Mutating a nanobody against a bacterial DUF3224 domain-containing protein

The nanobody covered a surface of this bacterial DUF3224 domain-containing protein made mostly of beta strands and the short loops between them, with aromatic, aliphatic and charged side chains interspersed with glycines. All structures and effects on binding came from a model's assessment of the interface, not from experiment.

Target sequence: MTELPKKTTVATFAITQWDETVTHEPKAGEGGAKMARVVVRKTFSGPLEATSVADVLTARGEGGAGYLASELVDGTLDGRRGTFVLQHGGIDDGGTQRAFGCVVAGSGTGQLRGLRGDVVYAHDESGARITLTYSLES

Starting nanobody: QVQLVESGGGLVQAGDSLRLSCAASGRTDGINEMGWFRQAPGKERERVASINWVTGKTDYADSVKGRFTISRDNAKRTLYLQMNTLKPEDTAVYYCAAFMSDFFAYWGQGTQVTVSS

A model of the two together, with the target as the first chain:
């Protein structure tokens, strides 16, 4: 089996809109999780210059939180113009964060046709980052 | 968890200034970005200003550029919004937000800002 060469690209982002609809509220004192649907819009800067809209499902309980997202990105990745879809999520268990996700195969358009890869959202002292490890089939 | 408490809202006249504050407490060591959002009746909650909590880089909505200034005091774990030259269209509930990752958001209760003509 032959794998295409992969490139790792790191960019920063900012959230520009947060349209939240609460879908479940636990009763006071019973524990459980508050759940919501959120439409989130972002801008990305750096080697990914883009905007996105994501449909997000969130849950927030005492001491932890999680999310799942389907996100349409529109812009320029390492000089290539197009759109692509990320599906990803994350868990915060009160001190440890884990994130996961990928480019949905077949979702790329324009110069991003054939885009495949993994995505990790993370943060540290350098700020919020998206790391995309990808290949292009062409 | 992170708790956010806003203060400083009120009723003012067009042209006035207000300064909003947001105190953060709890597990704040993972915050990567903070911001102010606002929601007017019948509208979506929109970003007003944001600041990268680590680098201090700021970003503003076009409608407030030149009038509003976001700032932080890391020692006090406090976020500020200086709002100058207020207009009736700035009337909204203003929310402080803290983002641990791209989608882990914590929100304050909101503080009402009302600008009369």
């Amino acid at each position: 089996m032959t794998e295409l060469p992969k490139k790792t690209t790191v960019a920063t982002f900012a959230i520009t809109q947060w349209d939240e609809t609460v879908t479940h509220e636990p009763k006071a004192g019973e524990g459980g999780a508050k759940m919501a649907r959120v439409v989130v819009r972002k801008t990305f800067s750096g080697p990914l210059e883009a905007t996105s809209v994501a449909d997000v499902l969130t849950a927030r309980g005492e001491g932890g939180a999680g999310y799942l997202a389907s996100e349409l990105v529109d812009g320029t990745l390492d000089g290539r113009r197009g759109t692509f879809v990320l599906q990803h999520g994350g868990i915060d268990d009160g001190g440890t964060q884990r994130a996961f996700g990928c480019v949905v195969a077949g979702s790329g358009t324009g110069q991003l046709r054939g885009l495949r890869g993994d995505v990790v959202y993370a943060h540290d002292e350098s700020g919020a980052r998206i790391t995309l490890t990808y290949s292009l089939e062409s | 968890q992170v708790q956010l408490v806003e203060s400083g809202g009120g009723l003012v006249q067009a042209g006035d200034s207000l300064r909003l504050s947001c105190a953060a407490s709890g597990r704040t060591d993972g915050i990567n970005e903070m911001g102010w959002f606002r929601q007017a009746p019948g509208k979506e909650r929109e970003r007003v200003a944001s600041i990268n909590w680590v680098t201090g880089k700021t970003d503003y909505a076009d409608s407030v550029k030149g009038r509003f200034t976001i700032s932080r005091d890391n020692a006090k774990r406090t976020l500020y919004l200086q709002m100058n030259t207020l207009k009736p269209e700035d009337t909204a509930v203003y929310y402080c937000a803290a983002f641990m990752s791209d989608f882990f958001a914590y929100w304050g209760q909101g503080t009402q800002v009302t600008v009369s003509s």

Numbering is sequential along each chain, not by an antibody scheme. Initially, the binder's framework residues Arg45 and Arg47 formed backbone hydrogen bonds with target Trp18 and Thr16, while CDR3 lay across the strands around target Tyr67. Each mutant was made from the best design so far, called the reference, and compared with it.

F103R/F104Q, in CDR3, was predicted to weaken binding. Binder Phe103 had rested against target Val40, Val56, Tyr67 and His88, and Phe104 against a patch including Ala65, Gly66 and Gly90. The mutant could not be placed reliably, but two long polar side chains probably suited these largely nonpolar surfaces poorly.

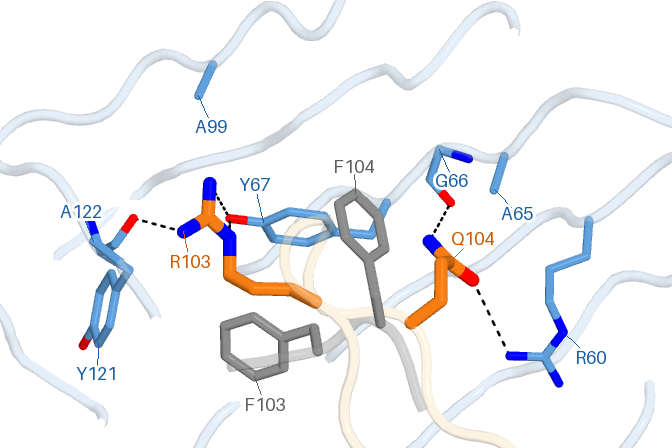
F103R/F104Q near target Arg60, Tyr67 and Tyr121, with old side chains gray, new ones orange and target residues blue. In every panel, a dashed line is a polar contact in that particular model; only those that persist from model to model count as bonds in the text.

R27K/E33D/F99E was strongly disfavored by the calculation. In CDR1, Arg27 had hydrogen-bonded to the target's Gly94 backbone and Glu33 had only grazed the surface, while CDR3 Phe99 had leaned on target Ile15. No dependable complex emerged; placing a carboxylate beside that isoleucine was one plausible cost.

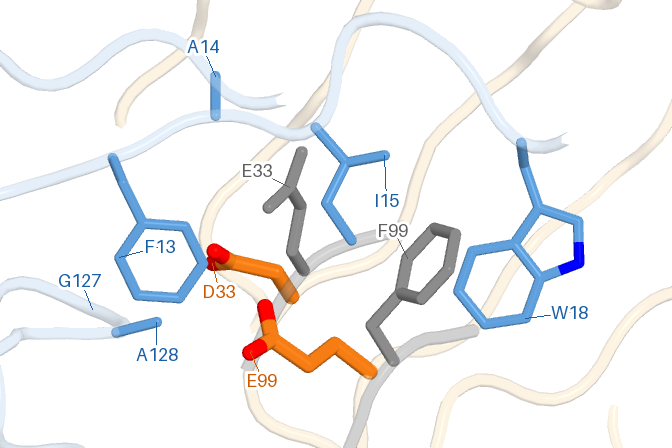
F99E and E33D near target Phe13, Ala14 and Ile15.

R27F/V54T/F99H was predicted to bind far worse. Phenylalanine could not supply arginine's hydrogen bond to target Gly94, and histidine offered target Ile15 a more polar partner. CDR2 Val54 had touched target Glu125. With the new binding geometry uncertain, these explanations remained guesses.

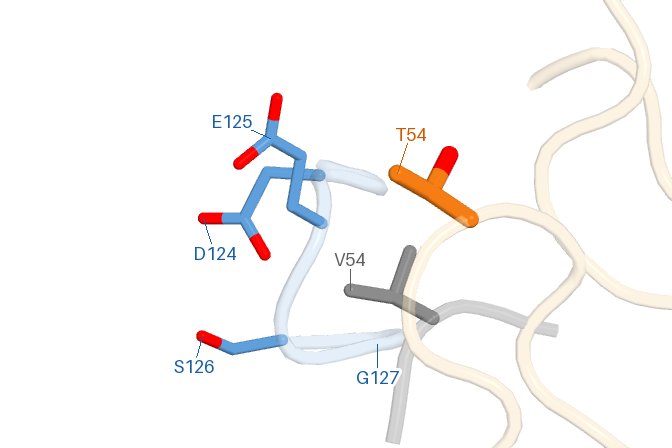
V54T beside target Asp124, Glu125 and Ser126.

With E33D/F99W/S101A, predicted affinity fell. Binder Trp99 kept the contact with target Ile15 and reached His123, to which binder Asp33 now hydrogen-bonded; Ala101, like the serine, made little contact. However, binder Met100 lost its backbone hydrogen bond to His123, and Asp102 its salt bridge to target Lys42. This mixed exchange did not clearly explain the decline.

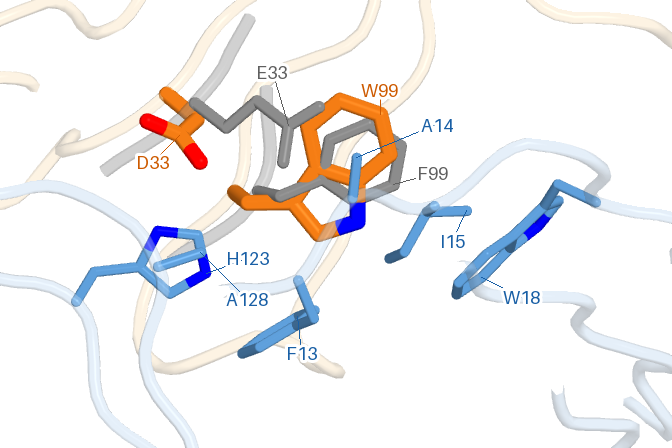
F99W and E33D with target Ile15, Trp18 and His123.

N32I/T55W was far inferior by the score. CDR1 Asn32 had sat against target His123 and Ala128, whereas CDR2 Thr55 had no lasting contact. The mutant gave no trustworthy arrangement, so the cause stayed unclear, and the starting design remained the reference.

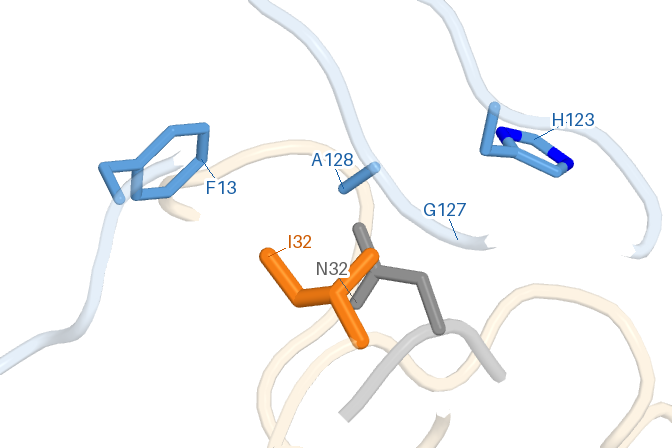
N32I near target Phe13, His123 and Ala128.

F103N/F104L was predicted to strengthen binding and became the reference. Binder Asn103 traded the ring's broad nonpolar contacts for hydrogen bonds to target Tyr67 and His123, while Leu104 still covered target Ala65, Gly66 and Tyr67. Binder Asn32 and Glu33 also gained hydrogen bonds to His123, although the salt bridge to target Lys42 disappeared. The contrast with F103R/F104Q suggested that polarity suited this site when the side chain was short and its neighbor stayed hydrophobic.

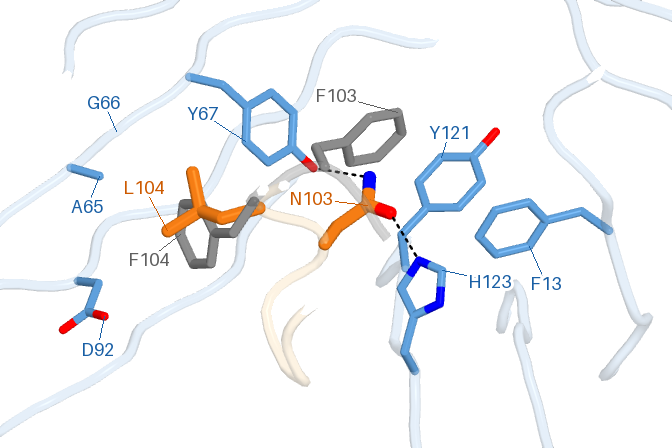
F103N/F104L with target Gly66, Tyr67 and His123, the old binder superimposed on the new pose.

The calculation disfavored S101Q/A105Y. Binder Ser101 had hydrogen-bonded to target Gln97 and, backbone to backbone, to His123; glutamine merely rested against His123. Binder Tyr105 added target Ile15 to alanine's contacts with Trp18 and Arg60, which apparently did not compensate.

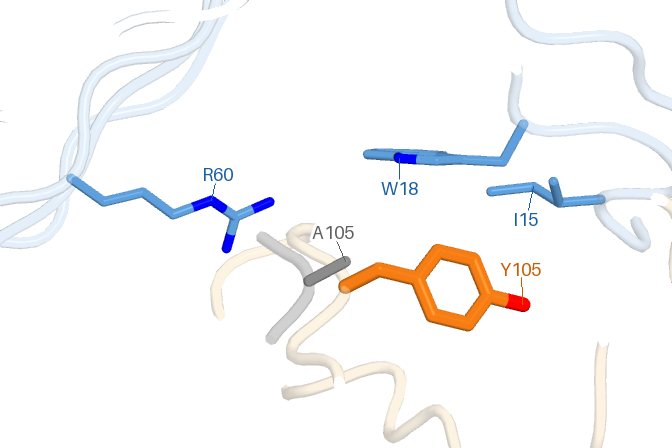
A105Y with target Ile15, Trp18 and Arg60.

For V54Y/S101L/A105P, predicted affinity rose sharply, and all three mutations were carried forward. Binder Leu101 exchanged serine's hydrogen bonds for packing against target Gly90, Ile91, Asp92 and Gln97, partly the surface once covered by binder Phe104. Pro105 retained the contact with target Trp18 and the backbone hydrogen bond to Arg60, and Tyr54 stayed on target Glu125. The salt bridge to target Lys42 returned. Burying leucine and stiffening CDR3 with proline were plausible contributors, though neither was tested alone.

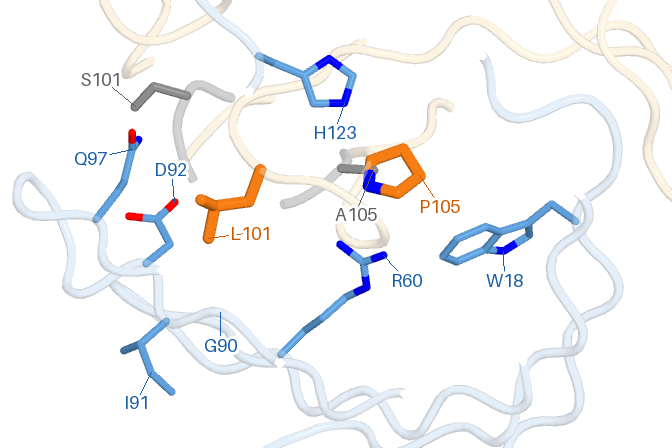
S101L and A105P with target Trp18, Arg60, Gly90 and Ile91, the old binder superimposed on the new pose.

E33L/L104P/Y106D was predicted to weaken binding greatly. Binder Leu33 found target Ala14 and Ile15, and Asp106 replaced tyrosine's hydrogen bond to target Asp92 with a salt bridge to Arg60. But Pro104 gave up leucine's hold on target Ala65, Gly66 and Tyr67, the nanobody shifted, and its Arg45 lost the backbone bond to target Trp18. Those losses probably outweighed the new charge pair.

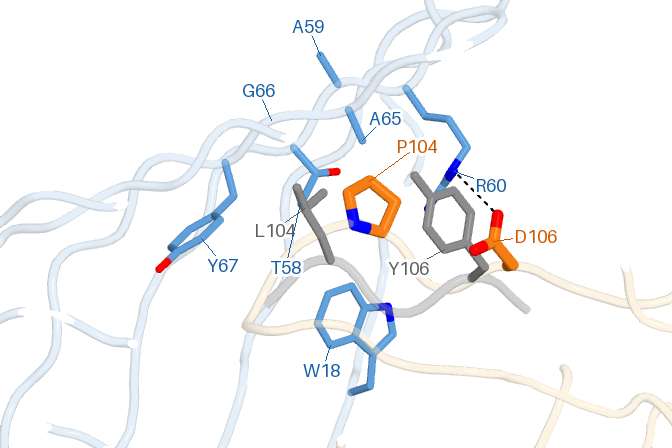
L104P and Y106D near target Thr58, Arg60 and Tyr67.

R27Y/F99Y/N103V came out far inferior by the score. Binder Arg27 had formed a salt bridge with target Asp92 and a hydrogen bond to Gly94, whereas tyrosine hardly reached that loop. Val103 touched target Tyr67 and His88 but could not reproduce asparagine's hydrogen bond to Lys42. Binder Tyr99 added contact with target Ile15, seemingly too little to offset the missing polar interactions.

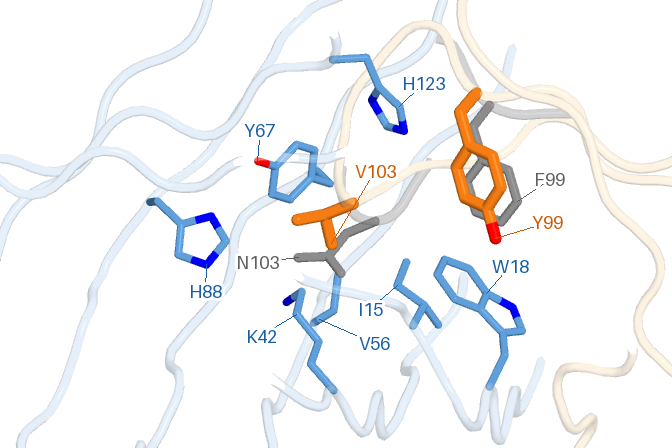
N103V and F99Y with target Ile15, Lys42, Tyr67 and His123.

N52F/N103I/L104F was predicted to bind worse. All three side chains gained packing: CDR2 Phe52 on target Gly127 and Ala128, Ile103 on target Phe13 and Tyr121, and Phe104 on target Arg60. Yet position 103 lost its hydrogen bond to target Lys42, and binder Leu101 withdrew from target Ile91 and Asp92, suggesting that added bulk disturbed the loop's fit.

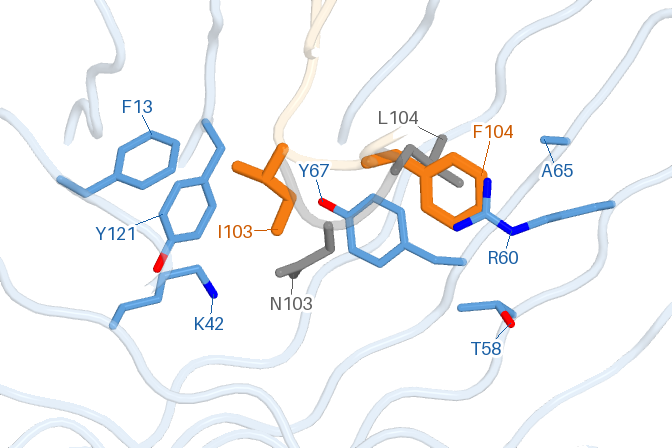
N103I and L104F with target Lys42, Arg60 and Tyr67, the old binder superimposed on the new pose.

Predicted affinity fell steeply with F99L/L104Y. Binder Leu99 touched target His123 as phenylalanine had. Tyr104 gained a hydrogen bond to target Arg60 but left Gly66 and Tyr67, and the salt bridge to target Lys42 broke. The larger ring may have fitted leucine's patch poorly.

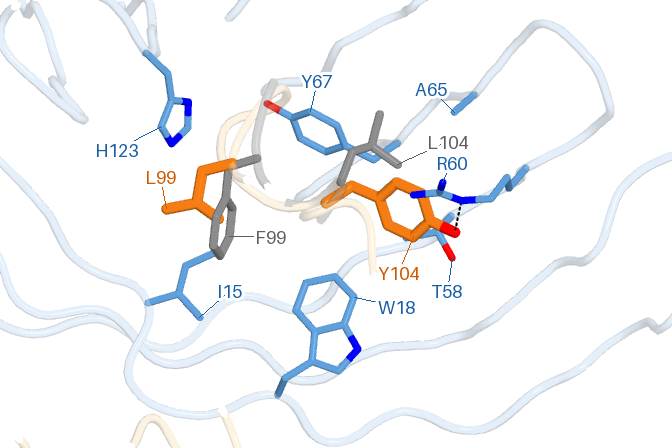
L104Y and F99L near target Arg60, Tyr67 and His123.

N103R/Y106F was heavily disfavored by the calculation. Binder Arg103 lay against target Tyr67 and Gln97 without asparagine's bond to Lys42, perhaps repelled by that lysine. Phe106, lacking the hydroxyl, lost its hydrogen bond to target Asp92 and rested on Arg60. Binder Arg27 also lost its salt bridge to Asp92.

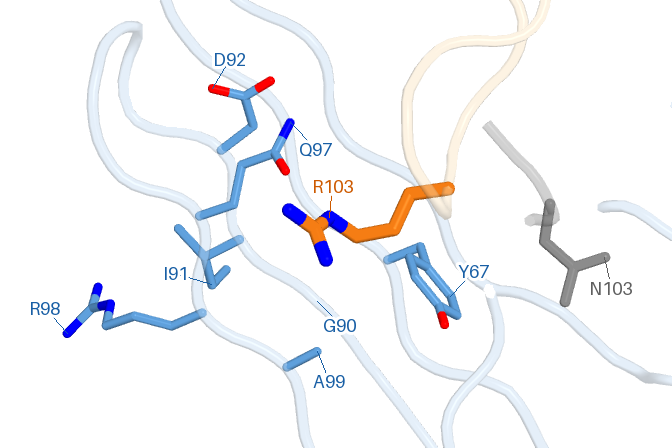
N103R with target Tyr67, Asp92 and Gln97, the old binder superimposed on the new pose.

M100I/L104F/P105A was predicted to bind much worse. Binder Met100 had only brushed the target, while Leu104 and Pro105 had covered target Tyr67 and Trp18. No reliable complex was obtained, so a change in CDR3 shape from losing proline and adding a beta-branched residue was only a possibility.

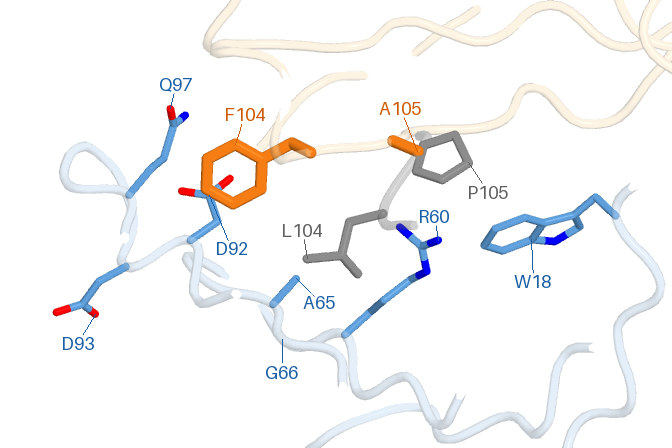
L104F and P105A near target Trp18, Arg60 and Ala65, the mutant superimposed on the earlier design's pose.

E33Q/T58P/M100R was favored by the calculation and became the reference. Where methionine had contributed little contact, binder Arg100 formed a salt bridge with target Asp92 and a hydrogen bond to the Gly94 backbone. Binder Arg27 gave up its own salt bridge to Asp92, as did Asp102 with target Lys42. Since binder Gln33 scarcely met the target and Pro58 made no steady contact, arginine seemed the likeliest contributor, though it was not isolated.

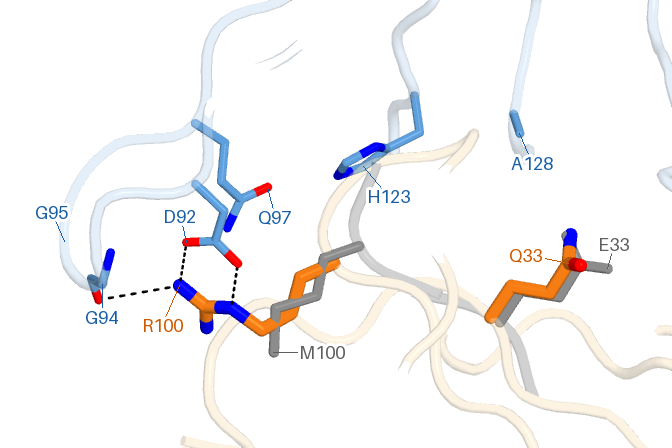
M100R and E33Q with target Asp92, Gly94 and Ala128.

That mutant was the best overall and was predicted to bind far better than the starting nanobody. It carried E33Q/V54Y/T58P/M100R/S101L/F103N/F104L/A105P.

Final nanobody: QVQLVESGGGLVQAGDSLRLSCAASGRTDGINQMGWFRQAPGKERERVASINWYTGKPDYADSVKGRFTISRDNAKRTLYLQMNTLKPEDTAVYYCAAFRLDNLPYWGQGTQVTVSS

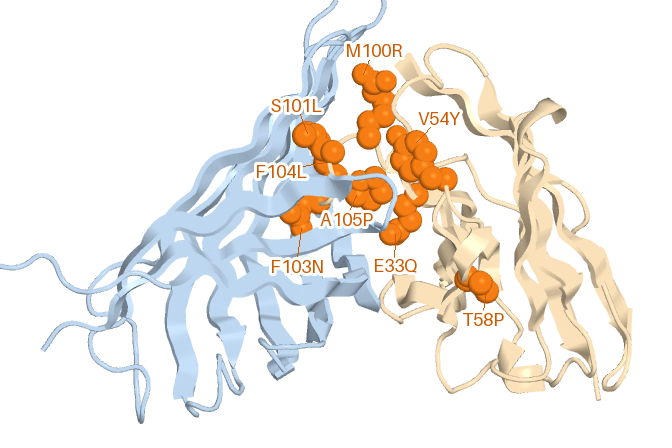
The final complex, with the target pale blue, the binder pale orange and side chains differing from the start as orange spheres.

Overall, the predictions favored an interface carried by CDR3 and supported by framework backbone bonds to target Thr16 and Trp18. They preferred leucines at binder positions 101 and 104, covering the strands around target Gly90 and Gly66, with proline at 105 against Trp18. At 103 they favored a short hydrogen-bonding side chain near target Lys42 and Tyr67. Target Asp92 and Gly94 were best served by positive charge and hydrogen-bond donors, supplied by binder Arg27, Arg100 and Tyr106.

The predictions argued against replacing binder Arg27, Phe99 or Tyr106, against arginine or branched hydrophobic residues at 103, and against exchanging Leu104 for an aromatic residue or proline, although all these lessons came from combined mutations. The salt bridge between binder Asp102 and target Lys42 appeared dispensable, and extra packing was generally disfavored when it came at the expense of existing hydrogen bonds or the leucines' contacts.